User: Which surface does this nanobody cover on its target, a Thermococcus RelE/ParE family toxin from a type II toxin-antitoxin system?

Target: MSYELILSGKSEKALKKAPPEDRKRIVSALFKLKENPWAMQYKKLRGYPFYRVRVGDWRIIYTVDDEARIVYVVRLGKREGVYDSL

Starting nanobody: EVQLLESGGGEVQPGGSLRLSCAASGFTFRFYTMSWYRQAPGKQREWVSTIDSDGDTEYAESVKGRFTISRDNAKNTLYLQMSSLRAEDTAVYYCAREPSLSDVLGDSSPPVWGQGTLVTVKP

Modelled complex:
């Protein structure tokens, strides 16, 4: 039932730099994605094999390999800036 | 079913070069941070180099400038190009798949290890 959650190097660095209160909320959201990547209010990004969920001002951009049961977090960051590195 | 198979070890003269390979199977290679470690006789296993899923690399100070880690995600293969080899580099070299969750998420699972390949730098 649970997925394996993998953070990209850029996502891990962004998480380590997040303010502590934001990091707590992001970590909580990441564990929810690990349990079920489709249970949160996600949006599919047009033109990408990526999905996005919101956590306050933050965005988590991820992809899912359902066969391997992997949630791969491609990027996380604030608002529009998170899309700049895609 | 996860497998890591190292190859390319052997005997070499000081100042020589070797390229190690690690063939990976049973997992989605491109998503994982991969590392090389080594263990000299009678010593503890020590970290050598790491390459993450974005291709960013890190090196132990003792090998910086002499070793180059790389990956080919299309071939599911990790590499270590070793140059300017010294007697102190003699060790069994291990390919490792690092845990998928970072310590920020509270995960301290061990790496998945390969079998090792012996590198001997002759005196």
């Amino acid at each position: 039932m649970s997925y394996e959650l993998i953070l990209s190097g850029k996502s891990e660095k962004a998480l380590k730099k997040a303010p502590p209160e934001d990091r707590k909320r992001i970590v909580s959201a990441l564990f929810k994605l690990k349990e079920n990547p489709w249970a949160m209010q996600y949006k599919k990004l047009r033109g990408y094999p990526f999905y996005r969920v919101r956590v306050g001002d933050w965005r988590i951009i991820y992809t899912v390999d359902d066969e391997a049961r992997i949630v791969y977090v491609v990027r996380l960051g604030k608002r529009e800036g998170v899309y700049d590195s895609l | 079913e996860v497998q890591l198979l190292e190859s390319g070890g052997g005997e070499v003269q000081p100042g020589g070069s070797l390229r190690l390979s690690c063939a990976a199977s049973g997992f989605t290679f491109r998503f994982y941070t991969m590392s090389w470690y080594r263990q000299a006789p009678g010593k503890q296993r020590e970290w050598v180099s790491t390459i993450d899923s974005d291709g960013d690399t890190e090196y132990a100070e003792s090998v910086k400038g002499r070793f180059t880690i790389s990956r080919d995600n299309a071939k599911n293969t990790l590499y270590l190009q070793m140059s300017s080899l010294r007697a102190e580099d003699t060790a069994v070299y291990y390919c490792a798949r690092e845990p998928s969750l970072s310590d920020v998420l509270g995960d301290s699972s061990p790496p998945v290890w390969g079998q090792g390949t012996l590198v001997t730098v002759k005196p």

Advisor: It covers the target strands carrying Glu4 to Leu7, Ile70 and Tyr72, and the neighboring helices bearing Lys10, Lys13, Leu15 and Val27. Numbering is sequential along each chain, with no antibody scheme. All structures and changes in binding here are predictions, not measurements. Each mutant is compared with the reference, the best design so far.

User: What does Leu105→Arg do in CDR3?

Advisor: Leu105 rests against target Val27. The mutant is predicted to bind more weakly and has no reliable pose. A charge probably suits this hydrophobic patch poorly.

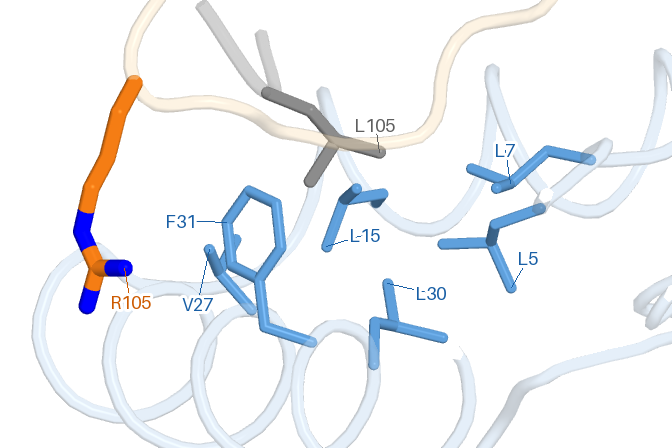
Leu105→Arg overlaid on the reference pose, old side chain gray and new orange, with target residues including Val27 in blue. In every panel, a dashed line is a polar contact in that particular model; the text follows the consensus of the predictions, so the two can differ.

User: And Thr28→His + Leu101→Tyr?

Advisor: Thr28 in CDR1 grazes target Asp65, Ala68 and Ile70, while Leu101 in CDR3 touches target Leu5. Predicted to bind more tightly, this becomes the reference. His28 settles against target Ala68 and Ile70, and Tyr101 reaches target Phe31 as well as Leu5. The rings may fill space better, though polar contacts also shift elsewhere.

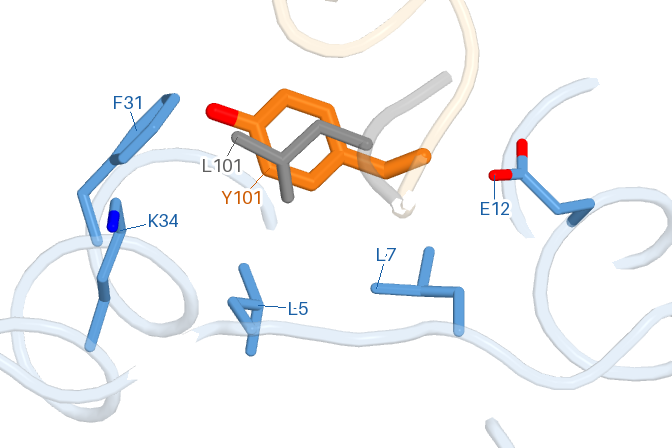
Leu101→Tyr near target Leu5, Leu7 and Phe31.

User: What about Ser100→Thr?

Advisor: Ser100 in CDR3 hydrogen-bonds to target Glu4, touches Ile6 and pairs with the Leu7 backbone. The mutant is predicted to bind more weakly. Threonine keeps these contacts and adds others, but binder Ser102 loses a hydrogen bond to target Glu12, so the extra methyl may nudge the loop.

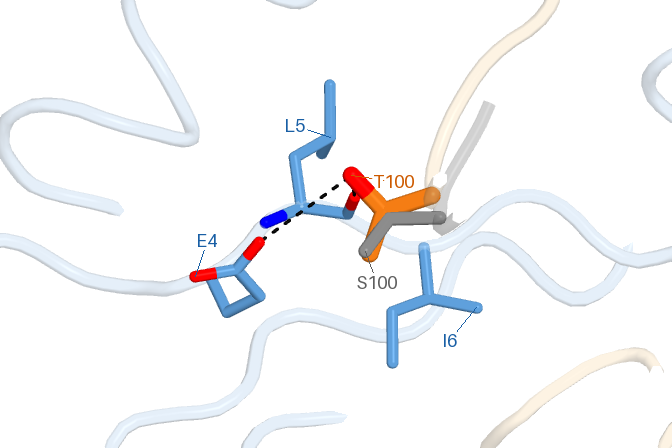
Ser100→Thr beside target Glu4, Leu5 and Ile6.

User: Ser100→His + Ser102→Asn + Val104→Leu?

Advisor: The serines hydrogen-bond to target Glu4 and Glu12 respectively, and Val104 touches target Leu15 and Lys16. This combination is predicted to bind far more weakly, with no dependable placement. Three larger side chains may crowd CDR3.

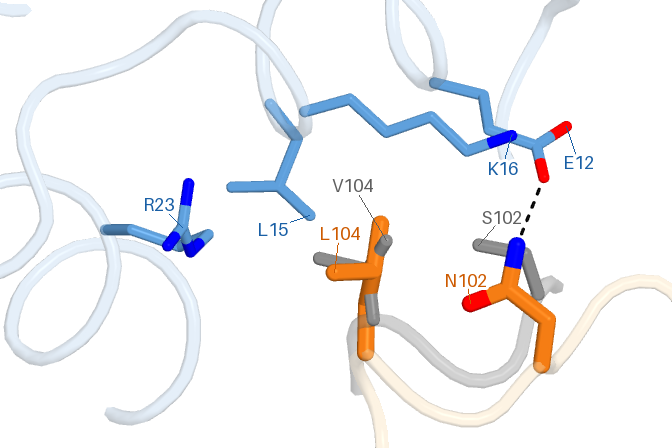
Val104→Leu and Ser102→Asn with target Glu12, Leu15 and Lys16.

User: How does Tyr32→Phe + Glu98→Gly + Tyr101→Asn fare?

Advisor: Tyr32 lies against target Ile6, Tyr101 against target Leu5 and Phe31, and Glu98 has no lasting contact. The mutant is predicted to bind far more weakly. Its pose is uncertain, so lost packing at binder position 101 is only one possible cause.

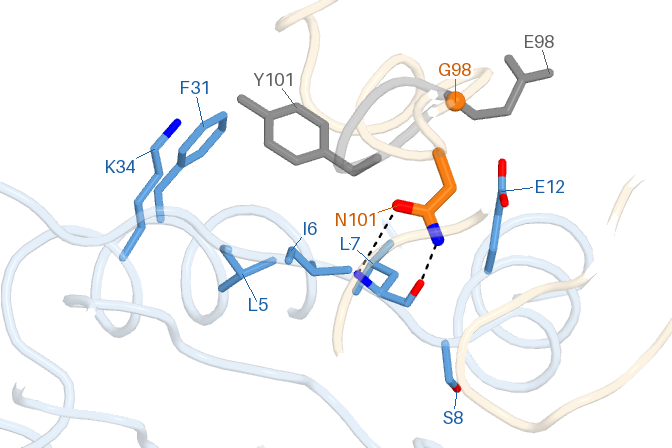
Tyr101→Asn and Glu98→Gly with target Leu5, Ile6 and Phe31.

User: And Ser53→Ala in CDR2?

Advisor: Ser53 touches target Tyr72 and hydrogen-bonds to it. The alanine version is predicted to bind more tightly and becomes the reference. Ala53 still meets the ring, and binder Asp54 now leans on it too. Nonpolar contact seems worth more here than the hydrogen bond.

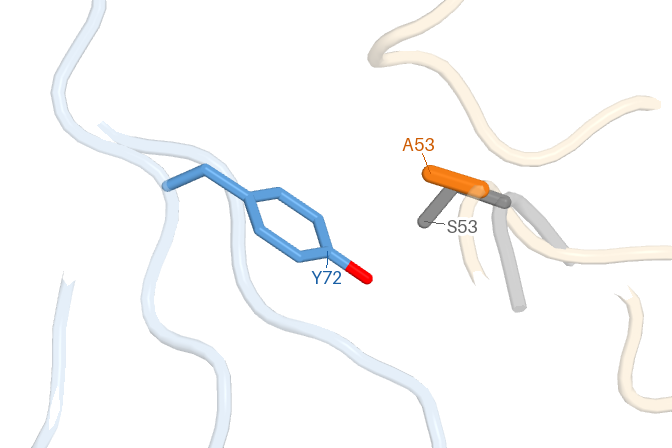
Ser53→Ala beside target Tyr72.

User: What about His28→Leu + Tyr32→Leu + Ser100→Ile?

Advisor: All three sit along the target's strand face, at its Ala68 and Ile70, Ile6, and Glu4 respectively. The mutant is predicted to bind far more weakly, and no convincing pose emerges. Branching at binder position 100 may hurt, as with threonine, but the swaps cannot be separated.

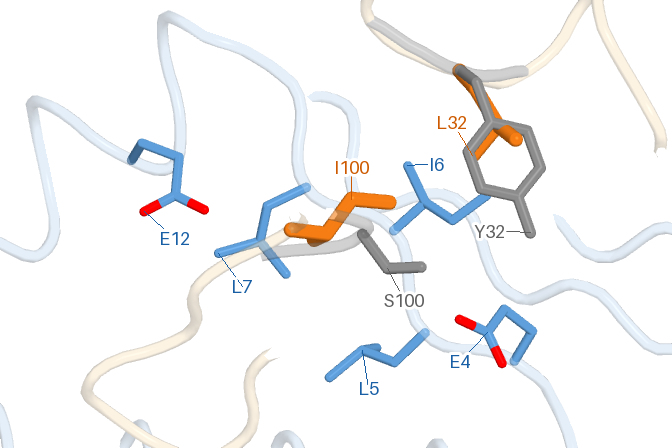
Ser100→Ile and Tyr32→Leu overlaid on the reference pose, near target Glu4 and Ile6.

User: Tyr101→Leu + Ser102→Tyr + Leu105→Ile?

Advisor: Tyr101 touches target Leu5 and Phe31, Ser102 bonds to target Glu12, and Leu105 now meets target Leu15, Leu30 and Phe31. This mutant is predicted to bind far more weakly. Leu101 retains only target Leu5, Tyr102 finds no stable partner, and Ile105 touches target Val27 and Phe31. Binder Ser100 also loses its backbone bond to target Leu7, suggesting a poorly seated loop.

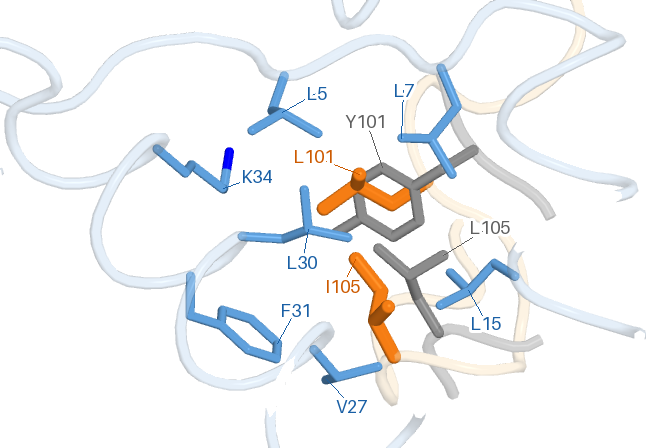
Leu105→Ile and Tyr101→Leu with target Leu5, Val27 and Phe31.

User: What happens with Arg30→Lys + Glu58→Tyr + Leu105→Tyr?

Advisor: Arg30 and Glu58 form salt bridges with target Asp65 and Lys13 respectively, and Leu105 occupies the hydrophobic patch. Predicted to bind far more weakly, the mutant cannot be placed reliably. A lost charge pair or an oversized ring in the patch could contribute.

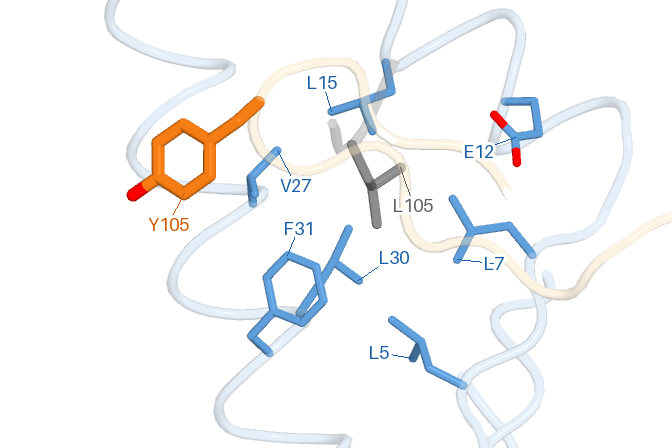
Leu105→Tyr overlaid on the reference pose, near target Leu15, Leu30 and Phe31.

User: And Pro110→Asp?

Advisor: Pro110 in CDR3 has no persistent target contact. The mutant is predicted to bind more weakly. Aspartate has none either, so contacts do not explain this; proline may help shape the loop.

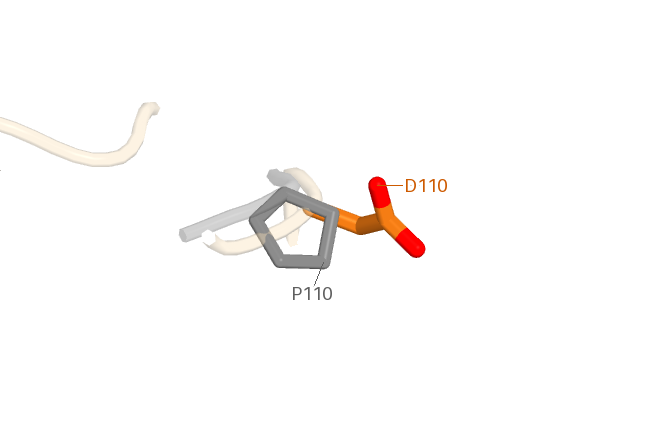
Pro110→Asp, with no target residue close enough to draw.

User: Asp56→Trp + Ser102→Arg?

Advisor: Asp56 in CDR2 pairs with target Lys10, and Ser102 hydrogen-bonds to target Glu12. The double mutant is predicted to bind more weakly. Trp56 trades the salt bridge for packing against target Gly9, Lys10 and Lys13, while Arg102 pairs with target Glu12. The new contacts may not repay those lost.

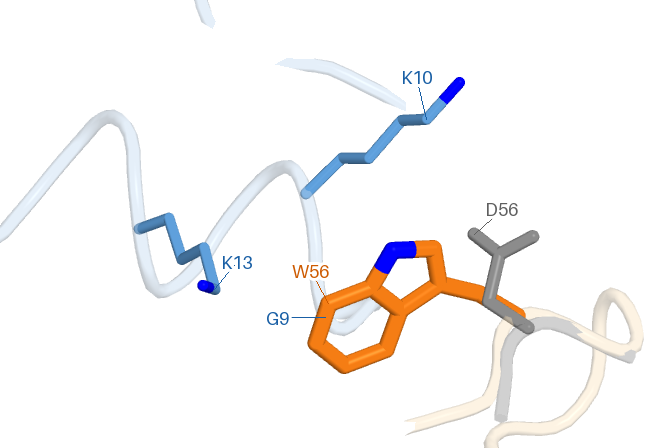
Asp56→Trp beside target Gly9, Lys10 and Lys13.

User: What about Ser102→Arg alone?

Advisor: Ser102 holds target Glu12 through both its backbone and its hydroxyl. This mutant, too, is predicted to bind more weakly. A salt bridge replaces both bonds, and the long, flexible arginine probably anchors the loop less well. Whether Trp56 is harmful itself remains open.

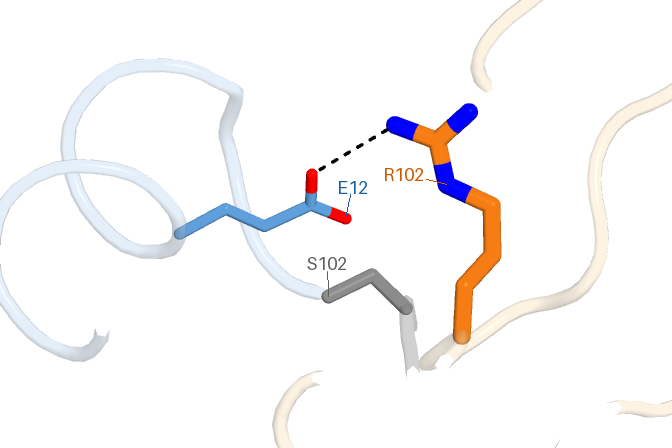
Ser102→Arg beside target Glu12.

User: How does Phe31→Tyr + Gly106→Ser + Asp107→Gly fare?

Advisor: The binder's Phe31, in CDR1, lies against target Asp65, Ile70 and Tyr72; the other two lack steady contacts. The mutant is predicted to bind more tightly and becomes the reference. Tyr31 keeps the packing and adds a hydrogen bond to target Asp65. Ser106 and Gly107 find no regular partners, yet CDR3 shifts: backbone pairing between binder Tyr101 and target Leu5 replaces that between binder Ser100 and target Leu7. Either the hydroxyl or the reseated loop could explain the gain.

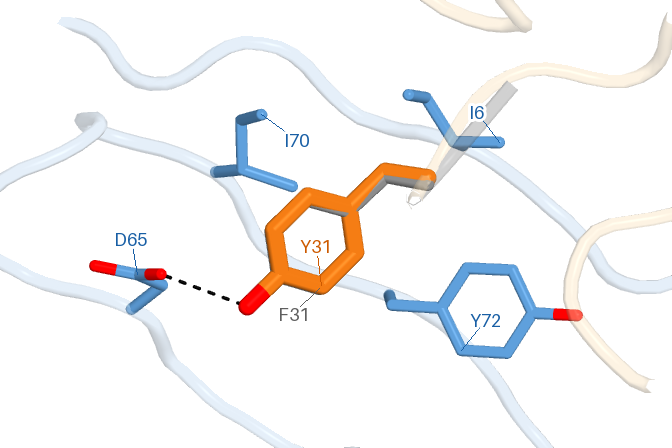
Phe31→Tyr with target Asp65, Ile70 and Tyr72.

User: And Tyr101→Arg?

Advisor: Besides its backbone bond, Tyr101 now contacts target Leu5, Leu7, Leu15 and Leu30. The mutant is predicted to bind about as tightly, so the reference stays. Arg101 keeps the backbone bond and the first two leucines, and its new salt bridge with target Glu12 may offset the lost packing.

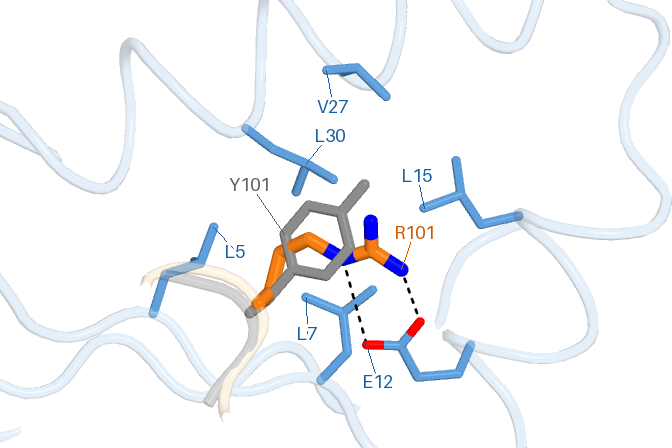
Tyr101→Arg with target Leu5, Leu7 and Glu12.

User: Tyr101→Leu?

Advisor: This removes the same ring from the target's leucine cluster, and the mutant is predicted to bind more weakly. Like arginine, Leu101 keeps the backbone bond and target Leu5 and Leu7, but apparently nothing compensates for losing target Leu15 and Leu30.

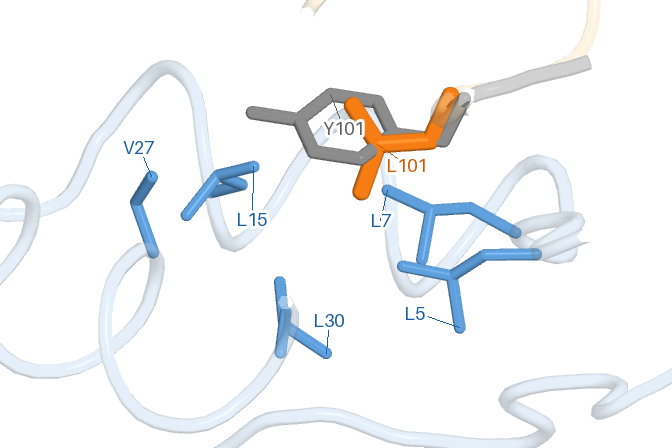
Tyr101→Leu with target Leu5, Leu7, Leu15 and Leu30.

User: What about Tyr31→Phe + Tyr32→Phe + Asp52→Thr?

Advisor: Tyr31 bonds to target Asp65, Tyr32 touches target Ile6, and Asp52 in CDR2 bonds to the target's Gly9 backbone. The mutant is predicted to bind far more weakly, without a trustworthy pose. Removing both tyrosine hydroxyls and a carboxylate may strip away polar anchors.

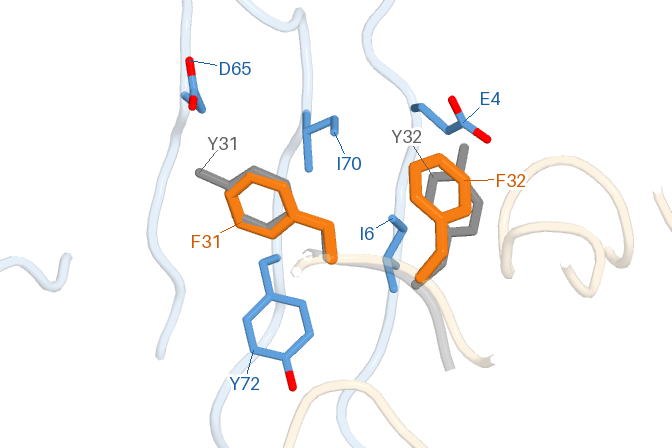
Tyr31→Phe and Tyr32→Phe with target Ile6, Asp65 and Tyr72.

User: And Asp52→Ser + Ser100→Gly?

Advisor: Asp52 holds the target's Gly9 backbone, and Ser100 bonds to target Glu4. This pair is predicted to bind far more weakly. Ser52 only brushes target Gly9, and Gly100 bonds to target Glu4 through its backbone. Binder Asp54 moves from target Tyr72 toward Gly9 and Lys10, and binder His28 loses target Ile70, suggesting a disturbance across the loops.

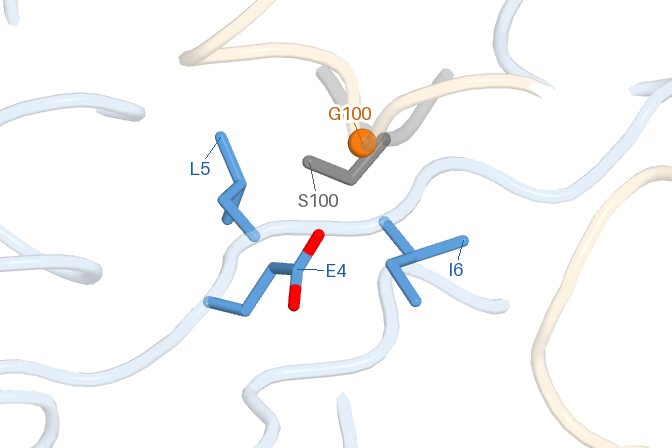
Ser100→Gly beside target Glu4, Leu5 and Ile6.

User: Which design comes out best, and what does this target want?

Advisor: The best carries Thr28→His + Phe31→Tyr + Ser53→Ala + Leu101→Tyr + Gly106→Ser + Asp107→Gly. It is predicted to bind far more tightly than the start, with a confidently modelled interface.

Final nanobody: EVQLLESGGGEVQPGGSLRLSCAASGFHFRYYTMSWYRQAPGKQREWVSTIDADGDTEYAESVKGRFTISRDNAKNTLYLQMSSLRAEDTAVYYCAREPSYSDVLSGSSPPVWGQGTLVTVKP

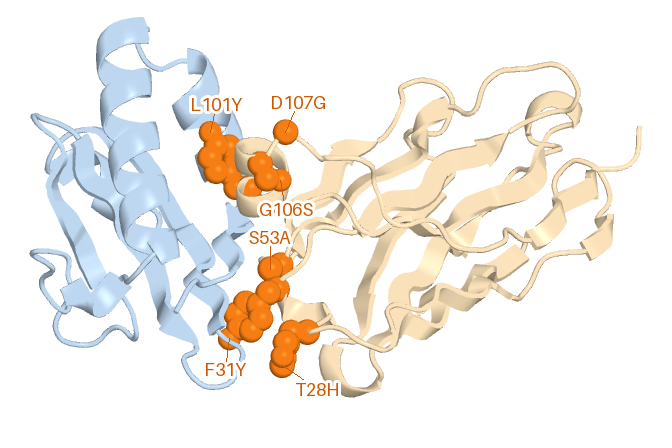
The final complex, target pale blue and binder pale orange, with side chains that differ from the start as orange spheres.

On the target's hydrophobic patch, the predictions favor leucine at binder position 105 and a long side chain at 101, either tyrosine for packing or arginine, which reaches target Glu12. They favor small residues at binder positions 100 and 102, both serine, and alanine at 53 against target Tyr72.

With less certainty, because the evidence comes from combined swaps, they favor binder His28, Tyr31 and Tyr32 over the strands, Asp52 at the target's Gly9 backbone, and acidic residues at binder positions 56 and 58 facing target Lys10 and Lys13.

They disfavor arginine at binder positions 102 and 105, leucine at 101, added bulk at 100, and aspartate in place of Pro110. Extra contacts alone do not ensure tighter predicted binding, particularly when they cost existing hydrogen bonds.